The target was the molybdopterin synthase sulfur carrier subunit from unclassified Candidatus Bathyarchaeota.

Target sequence: MKTKARYFAAVREITGKQEETFEVPDKTTVKDLLLILSDKYGQSLRDYIFISGAEEPVSHLNFLLDGNNVSLMNGMKTALYEGCTFAIIPPVGGGSAE

Starting nanobody, numbered sequentially rather than by an antibody scheme: QVQLVESGGGPVEAGGSLRLSCAASGRTDRIRNMAWFRQAPGKEREFLSVLWKAIDSTSIADSVKGRFTMSRDPAKITVYLQMNGLKPEDTAVYYCAAQTSPDGTLTSSPEYYDDWGQGTQVTVSS

Folding the sequences together gives this model.
Amino acid sequence: MKTKARYFAAVREITGKQEETFEVPDKTTVKDLLLILSDKYGQSLRDYIFISGAEEPVSHLNFLLDGNNVSLMNGMKTALYEGCTFAIIPPVGGGSAE
Amino acid sequence: QVQLVESGGGPVEAGGSLRLSCAASGRTDRIRNMAWFRQAPGKEREFLSVLWKAIDSTSIADSVKGRFTMSRDPAKITVYLQMNGLKPEDTAVYYCAAQTSPDGTLTSSPEYYDDWGQGTQVTVSS
Repeated sequence: MKTKARYFAAVREITGKQEETFEVPDKTTVKDLLLILSDKYGQSLRDYIFISGAEEPVSHLNFLLDGNNVSLMNGMKTALYEGCTFAIIPPVGGGSAE
Repeated sequence: QVQLVESGGGPVEAGGSLRLSCAASGRTDRIRNMAWFRQAPGKEREFLSVLWKAIDSTSIADSVKGRFTMSRDPAKITVYLQMNGLKPEDTAVYYCAAQTSPDGTLTSSPEYYDDWGQGTQVTVSS
């Protein structure tokens, strides 16, 4: 299936892109897509998205699927669908001390 | 560079089955995707299936869904194509391909893949 990713702020700087179209397997989840992107863009993206040494994303990032926050769906297990747009939204103010 | 060697092709009667193998060697740590394509005489290469190594997941083309299945050996960089219910129109050279660079857009496109095997002939008699 074809999906689109949109990148903002630090994620846009790391990927060098505003958006990107992917072909991914059917039933690909948000977590699966984050793993695919981290494999493509390497340690810089992995360190930004995931808790160190884990496959769990940092809590201050928001992930949207067609404008809907996945935390209100099935979280990281939320399934993508044909033609959806996935967005990685850093917090306002970037790397604020938390 | 990745070296790819296909095997398991040959003659088969219609309705029969074959299992193709593709063994990868060289810089296999860099592989992101492995795929199967085929090319019948006078035709373009046709996408059959692809593996995403990062999530250990596969996709299969609609034209062969239900008959062909892609799998891998988790202990090594070897992928398989199980082909059931073979038809004369499945006669082609079957290619294994690998993508190792970060460039490219579509995993179903031959241009996405950096390295190709030499191919194995599958001939399905009626």

All structures and binding outcomes described here were computed, not measured.

The first step, p.Thr107His with p.Ser108Tyr in the binder's CDR3, gave a poorer predicted binder than the starting design, which served as the reference. Both original residues had hydrogen-bonded to target Glu23 through backbone and side chain alike. The variant could not be placed reliably on the target, so its contacts were unknown, but small hydroxyl side chains probably suited this carboxylate better than rings did.

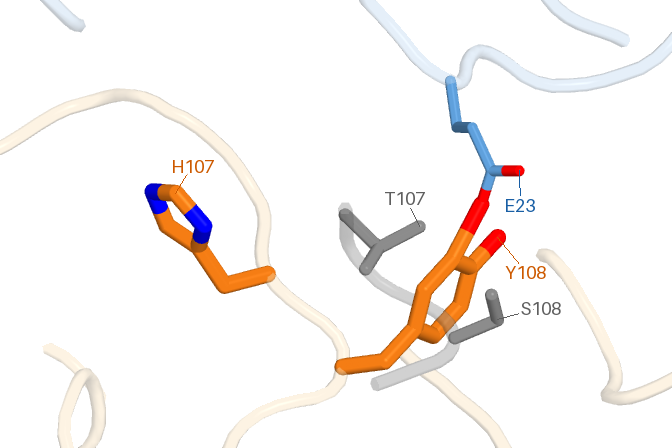
Edits p.Thr107His and p.Ser108Tyr beside target Glu23, with old side chains in gray, new ones in orange and target residues in blue. The close-ups each come from a single predicted structure, whose polar contacts are dashed; only those that persist from model to model count as bonds in the text.

Step 2 combined p.Leu106Tyr and p.Ser108Asn in CDR3 and scored far below the reference. Binder Leu106 had rested against target Glu23, the hydrogen-bond partner of binder Ser108. Again no dependable binding mode emerged, which suggested that this stretch was sensitive to larger side chains, although neither edit was tested alone.

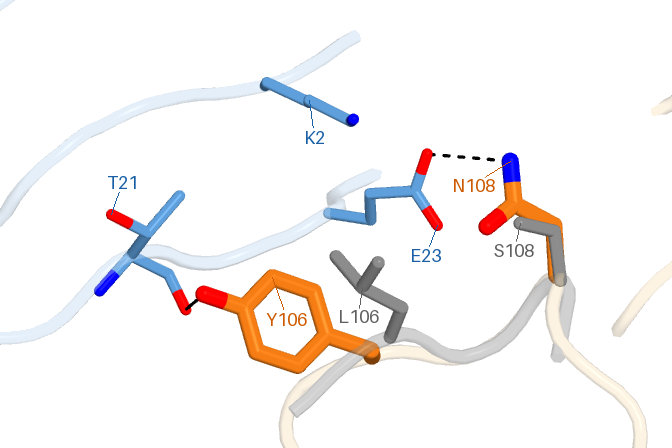
Edits p.Leu106Tyr and p.Ser108Asn with target Lys2, Thr21 and Glu23.

Step 3, p.Arg32Lys in CDR1 with p.Pro102Lys in CDR3, produced a far better predicted binder, which became the reference. Binder Lys32 settled against target Asp39 and Lys40, which the arginine had only grazed, while binder Lys102 lost the proline's faint contact with Lys40. Binder Asp103 gained salt bridges to target Lys17 and Lys40, despite also approaching the like-charged Glu20. The gain may have come from closer CDR1 packing, from a loop freed of proline's constraint, or from both.

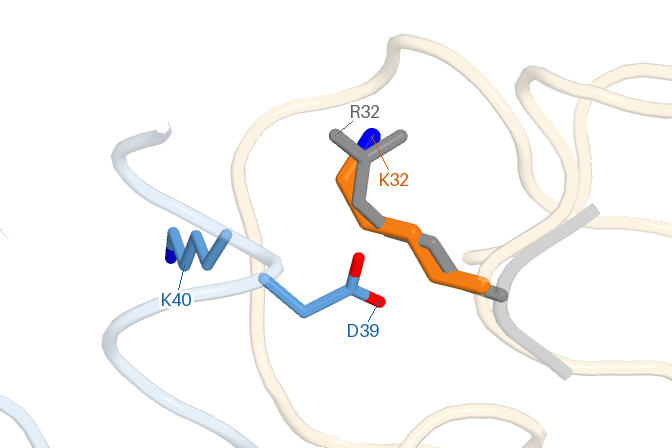
Edit p.Arg32Lys with target Asp39 and Lys40.

Step 4 introduced p.Lys32His, p.Ser57Arg, p.Thr105Gly and p.Ser109Leu; it scored above the reference, and all four edits were carried forward. Binder His32 kept the lysine's packing and added a hydrogen bond to target Asp39. In CDR2, Arg57 stayed against target Pro25 and reached target Asp32 with a salt bridge. In CDR3, Gly105 gave up the threonine's side-chain contacts with target Thr21 and Phe22 but paired backbone to backbone with Thr21 as well as Glu23, much as neighboring strands do. Binder position 109 had no lasting contact before or after.

Elsewhere in the binder, Trp52 gained a hydrogen bond to the target's Glu23 backbone, Ala54 met target Ile36, and the Lys102 backbone bonded to target Lys17. Together the new interactions apparently outweighed the loss of the binder's Asp103 salt bridges.

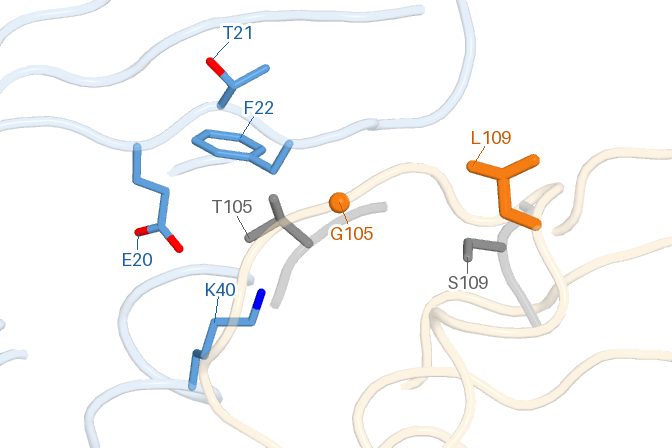
Edits p.Thr105Gly and p.Ser109Leu with target Glu20, Thr21, Phe22 and Lys40.

In step 5, p.Ile55Met in CDR2 and p.Gly105His were together expected to hurt greatly. Binder Ile55 had covered target Pro25, Asp32, Leu35 and Ile36, and methionine lost Leu35. Binder His105 hydrogen-bonded to target Glu20, Lys40 and Tyr41 but no longer paired with the Thr21 backbone. The added polar contacts did not seem to compensate for a looser hydrophobic fit and reduced backbone pairing.

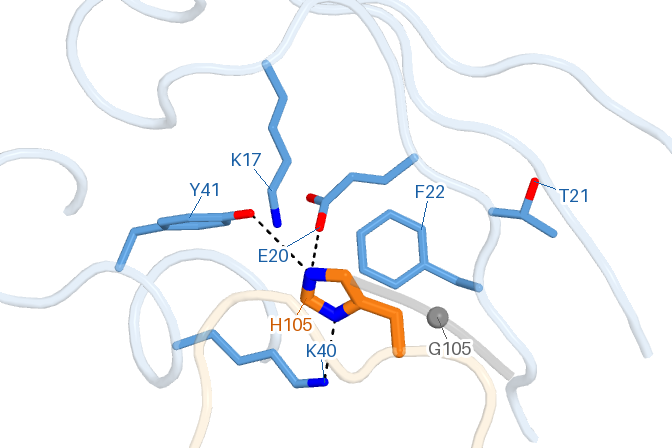
Edit p.Gly105His, with the old binder laid onto the new pose, among target Lys17, Glu20, Thr21, Phe22, Lys40 and Tyr41.

Step 6, p.Lys53Arg in CDR2 with p.Lys102His, scored about level with the reference and was not adopted. Binder Arg53 lost a marginal contact with target Asp39. Binder His102 lay against target Lys40 and Tyr41 as the lysine had, but lacked its backbone hydrogen bond to Lys17. A salt bridge from binder Asp103 to target Lys17 and a hydrogen bond from binder Tyr112 to target Lys40 may have offset this.

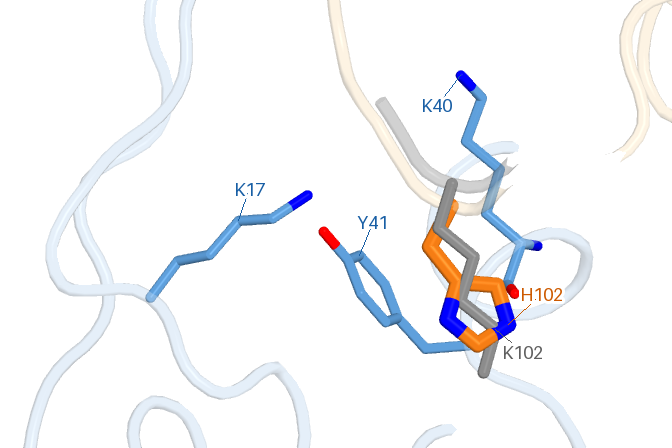
Edit p.Lys102His with target Lys17, Lys40 and Tyr41.

Step 7 comprised p.His32Lys, p.Lys53Arg, p.Lys102Pro and p.Asp103Glu, and was far inferior by the score. Binder Lys32 formed a salt bridge with target Asp39 but lost the histidine's contact with Lys40. In CDR3, Pro102 lost target Lys17 and Tyr41, Glu103 lacked the earlier backbone bond to target Lys40, and Gly105 came unpaired from target Thr21. Proline has no backbone NH to donate and may have disturbed this network, though its effect was not isolated.

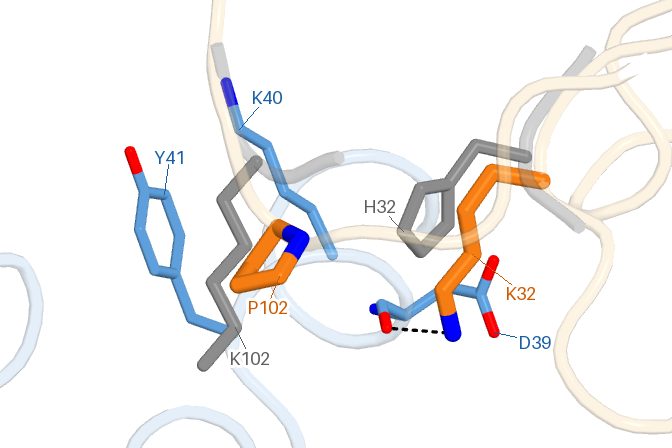
Edits p.Lys102Pro and p.His32Lys with target Asp39, Lys40 and Tyr41.

The step 8 variant, carrying p.Arg57Leu and p.Ser101His, was expected to be a much weaker binder. Binder Leu57 still touched target Pro25 but, being uncharged, could not keep the salt bridge to target Asp32. In CDR3, position 101 lost its slight contact with target Lys40 and Lys102 its packing there, although Asp103 gained a salt bridge to target Lys17. The missing charge pair in CDR2 was a plausible contributor to the decline.

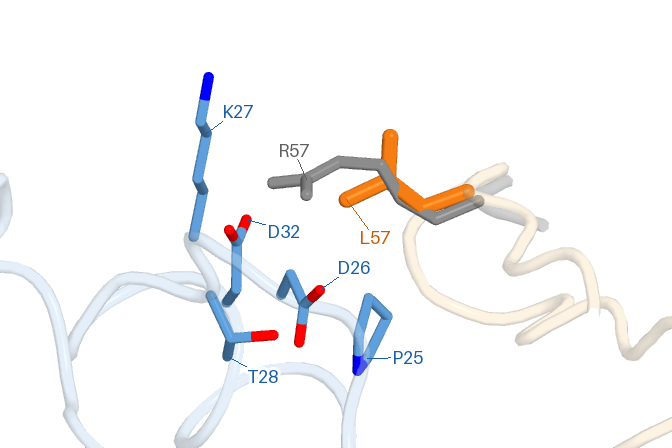
Edit p.Arg57Leu with target Pro25, Asp26, Lys27, Thr28 and Asp32.

Step 9 paired p.Ile55His with p.Gly105Met and gave a far poorer predicted binder. The modelled complex was too uncertain to show what replaced the hydrophobic contacts of binder Ile55 or the backbone pairing of Gly105. As in step 5, the result implied that at least one of these positions tolerated little change.

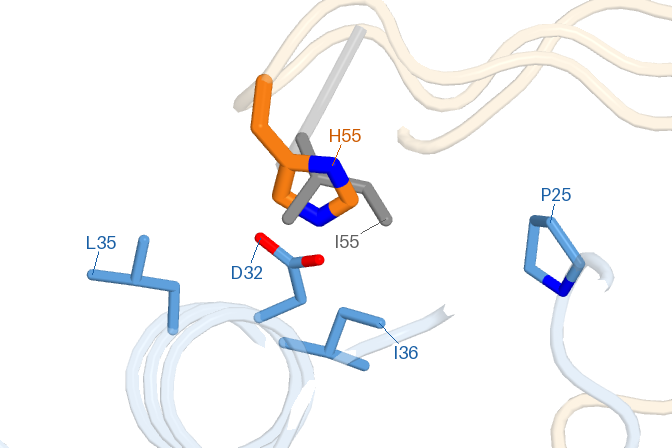
Edit p.Ile55His with target Pro25, Asp32, Leu35 and Ile36.

Step 10, made up of p.Trp52Phe, p.Ala54Gln, p.Lys102Thr and p.Leu106Ile, scored below the reference. In CDR2, Phe52 still covered target Val24, Pro25 and Ile36 but had no donor for the Glu23 backbone, and Gln54 kept the alanine's partners. In CDR3, Thr102 lost target Lys17 and Tyr41, Ile106 shifted from target Lys2 toward Thr21 and Phe22, and Gly105 lost its bond to Thr21. The lost hydrogen bonds may have mattered more than those gained by binder Thr102, Gly104 and Ser108.

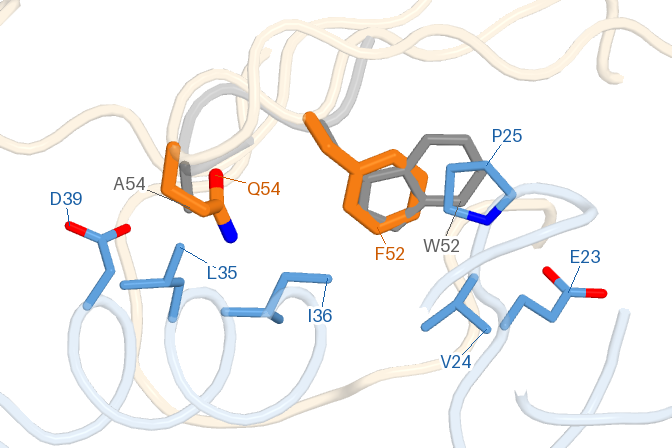
Edits p.Trp52Phe and p.Ala54Gln with target Glu23, Val24, Pro25, Leu35, Ile36 and Asp39.

In step 11, the combination of p.His32Trp, p.Trp52Leu, p.Ala54Trp and p.Asp103Glu was expected to hurt severely. No trustworthy arrangement on the target was found. The edits removed the binder's aromatic ring from target Val24, Pro25 and Ile36 and put bulky rings at positions that had faced target Asp39, so lost packing and crowding were both possible causes.

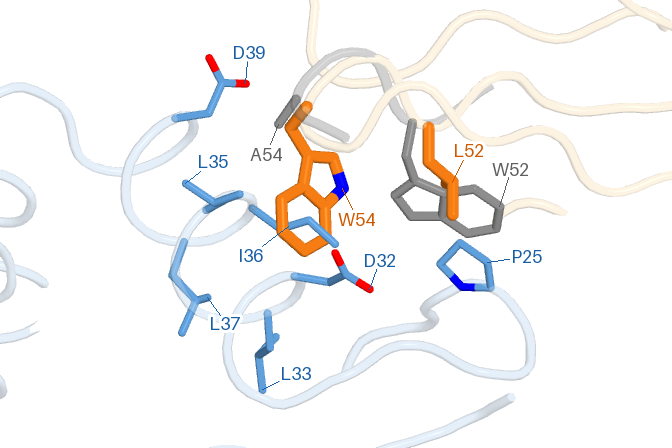
Edits p.Ala54Trp and p.Trp52Leu, with the variant laid onto the earlier pose, near target Pro25, Asp32, Leu35, Ile36 and Asp39.

Step 12, p.Thr107His with p.Tyr112Ser in CDR3, was inferior by the score. Binder His107 kept its backbone bond to target Glu23, but its side chain bonded to that residue's backbone instead of the carboxylate. Binder Ser112 lost a glancing contact with target Lys40, Gly105 lost its pairing with target Thr21, and the bonds to target Lys17 and Lys40 were rearranged. Like step 1, this was consistent with a preference for a small hydroxyl at binder position 107.

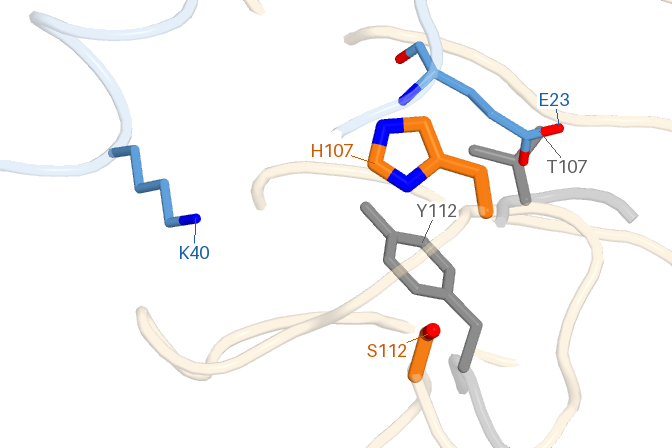
Edits p.Thr107His and p.Tyr112Ser with target Glu23 and Lys40.

Step 13 brought together p.Trp52Phe, p.Ile55His, p.Lys102Trp and p.Gly105Tyr, and scored far below the reference. Its placement was too doubtful for contacts to be read. The binder had lost the donor at 52, the aliphatic side chain at 55 and the compact glycine at 105, echoing earlier poor combinations, but the cause could not be assigned.

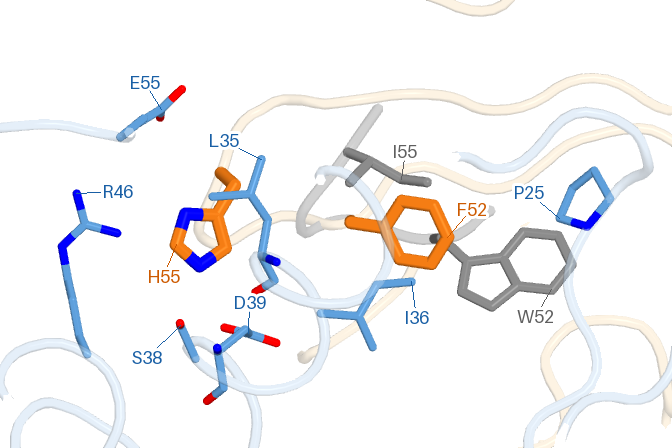
Edits p.Trp52Phe and p.Ile55His with target Pro25, Leu35, Ile36, Ser38, Asp39, Arg46 and Glu55.

Step 14, p.Gln99Ile with p.Tyr112Glu in CDR3, yielded a better predicted binder and became the reference. Neither new residue touched the target consistently, and of the old pair only Tyr112 had brushed target Lys40. The backbones of binder Lys102 and Gly104 replaced that of Asp103 in bonding to Lys40, and binder Leu106 gained target Thr21, while binder Ala54 and Lys102 lost some packing. Direct contacts did not explain the gain, which may have reflected a change in loop shape.

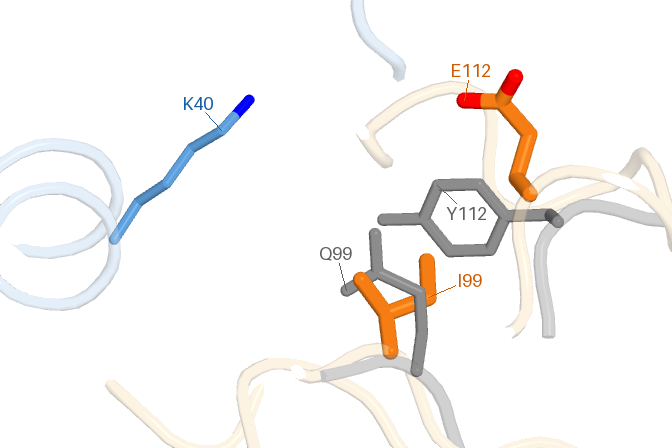
Edits p.Tyr112Glu and p.Gln99Ile with target Lys40.

With p.Trp52His and p.Leu106Lys, the step 15 variant was expected to be a far weaker binder. In the reference, binder Trp52 had spanned target Glu23 to Pro25 and Ile36, and binder Leu106 had lain against target Lys2, Thr21 and Phe22. The variant had no well-defined position on the target. A smaller ring may have covered too little surface, and a positive charge beside target Lys2 may have been repelled.

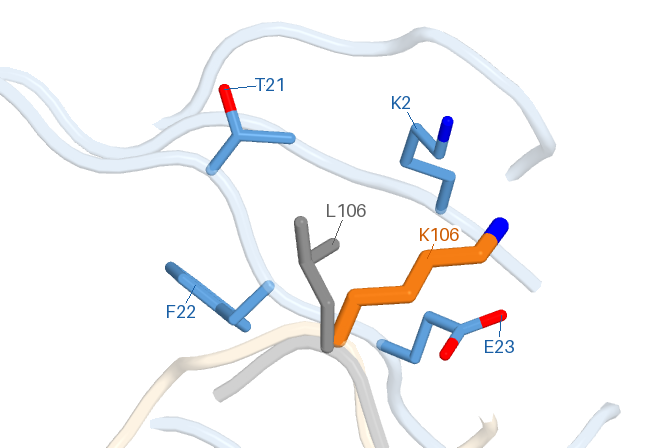
Edit p.Leu106Lys, with the variant laid onto the earlier pose, beside target Lys2, Thr21, Phe22 and Glu23.

Step 16, p.Ile31Asp in CDR1 with p.Ile55Leu, scored below the reference. Binder Leu55 met the same target residues as isoleucine, binder Ala54 regained target Ile36, and binder Asp31 lost only a fleeting contact with target Asp39. These contacts did not account for the drop, though a subtly poorer fit or repulsion between the aspartates was possible.

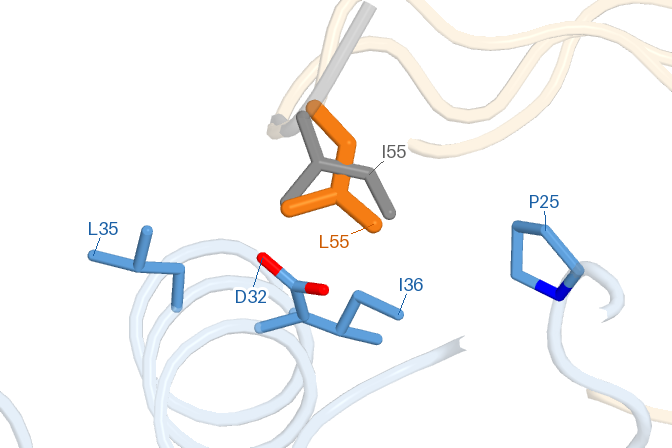
Edit p.Ile55Leu with target Pro25, Asp32, Leu35 and Ile36.

Step 17 combined p.Trp52Tyr and p.Thr107Arg into a much poorer predicted binder. Binder Tyr52 preserved the hydrogen bond to the target's Glu23 backbone and most of the packing. Binder Arg107 held Glu23 through its backbone alone, losing the threonine's side-chain bond and forming no salt bridge despite its charge. Binder Arg57 also moved from target Pro25 and Asp26 to Lys27, and binder His32 lost target Lys40. The missing hydroxyl at 107 was a likely factor.

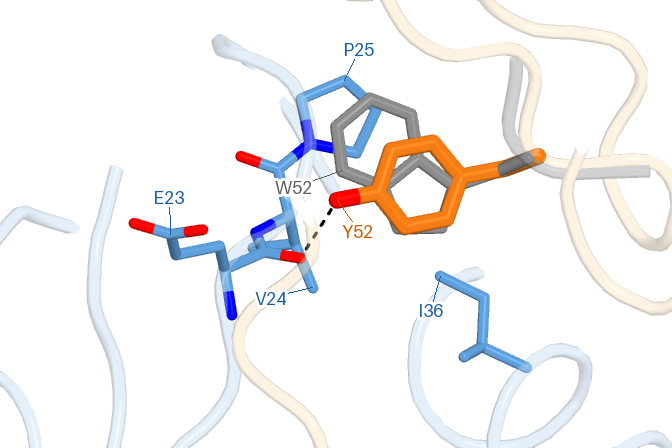
Edit p.Trp52Tyr with target Glu23, Val24, Pro25 and Ile36.

Step 18 applied p.His32Pro, p.Trp52Tyr, p.Lys102Arg and p.Leu106Ile, and was comparable by the score, so the reference stood. Binder Tyr52 reproduced the tryptophan's contacts, which pointed further toward Arg107 as the liability in step 17. Binder Pro32 lost the hydrogen bond to target Asp39 and contact with Lys40, and binder Ile106 touched only target Glu23. In possible compensation, binder Arg102 bonded to the backbones of target Ile14 and Tyr41, binder Lys53 formed a salt bridge with Asp39, and binder Ala54 reached target Leu35 and Ile36.

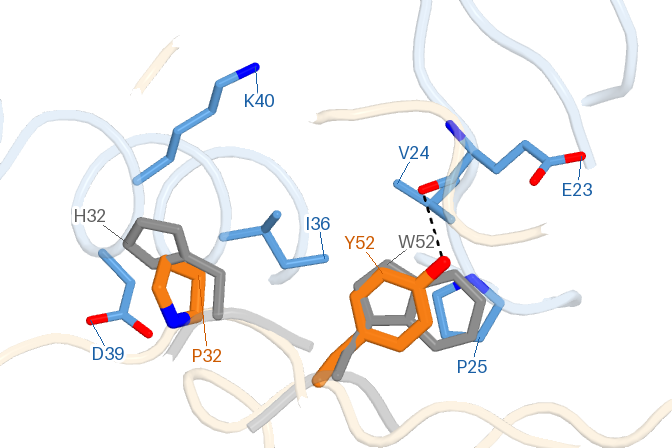
Edits p.Trp52Tyr and p.His32Pro with target Glu23, Val24, Pro25, Ile36, Asp39 and Lys40.

In step 19, p.Ala54Lys and p.Lys102Gln were expected to make little difference and were not kept. Binder Lys54 added target Leu35 to the alanine's contact with Asp39, without forming a salt bridge. Binder Gln102 retained the backbone bonds to target Lys17 and Lys40 and the contact with Tyr41, and engaged Lys40 further. Position 102 therefore seemed not to require a positive charge.

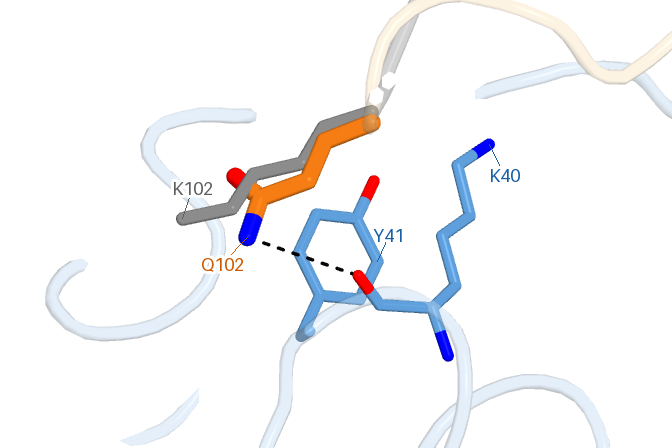
Edit p.Lys102Gln with target Lys40 and Tyr41.

The best design overall came from step 14 and was a far better predicted binder than the starting nanobody, with a confidently modelled interface. It carried p.Arg32His, p.Ser57Arg, p.Gln99Ile, p.Pro102Lys, p.Thr105Gly, p.Ser109Leu and p.Tyr112Glu.

Final sequence: QVQLVESGGGPVEAGGSLRLSCAASGRTDRIHNMAWFRQAPGKEREFLSVLWKAIDRTSIADSVKGRFTMSRDPAKITVYLQMNGLKPEDTAVYYCAAITSKDGGLTSLPEEYDDWGQGTQVTVSS

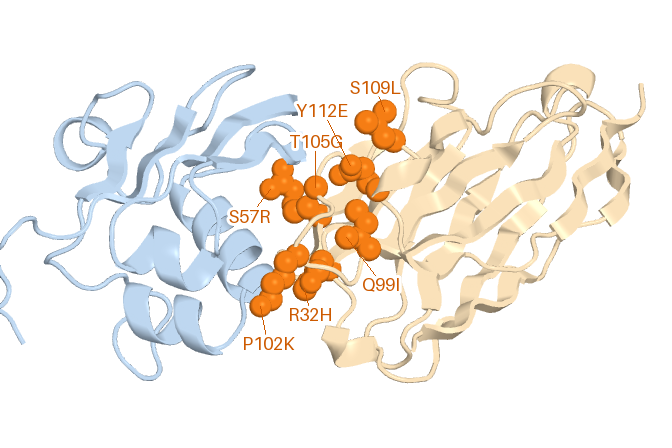
The whole final complex, with the target in pale blue, the binder in pale orange and side chains that differ from the start as orange spheres.

Because every step changed several residues, the preferences at individual positions remained inferences. Along the target's Thr21 to Glu23 strand, the predictions favored a CDR3 with glycine at 105 for close backbone pairing, an aliphatic residue at 106, and the small hydroxyls of Thr107 and Ser108 around the target's Glu23 carboxylate. Over the patch formed by target Pro25, Leu35 and Ile36, they favored a CDR2 with isoleucine at 55 and a large, hydrogen-bonding aromatic at 52 (tryptophan, or tyrosine in one combination), flanked by Arg57 paired with target Asp32.

Near target Asp39 and Lys40, the predictions favored binder His32 and a CDR3 backbone able to bond to target Lys17 and Lys40, with lysine, arginine, glutamine or histidine tolerated at binder position 102. They disfavored combinations that put bulky side chains at binder positions 105, 107 or 108, tyrosine or lysine at 106, or proline at 102, as well as those that replaced Ile55, removed the charge at 57, or left position 52 with a small side chain or no donor.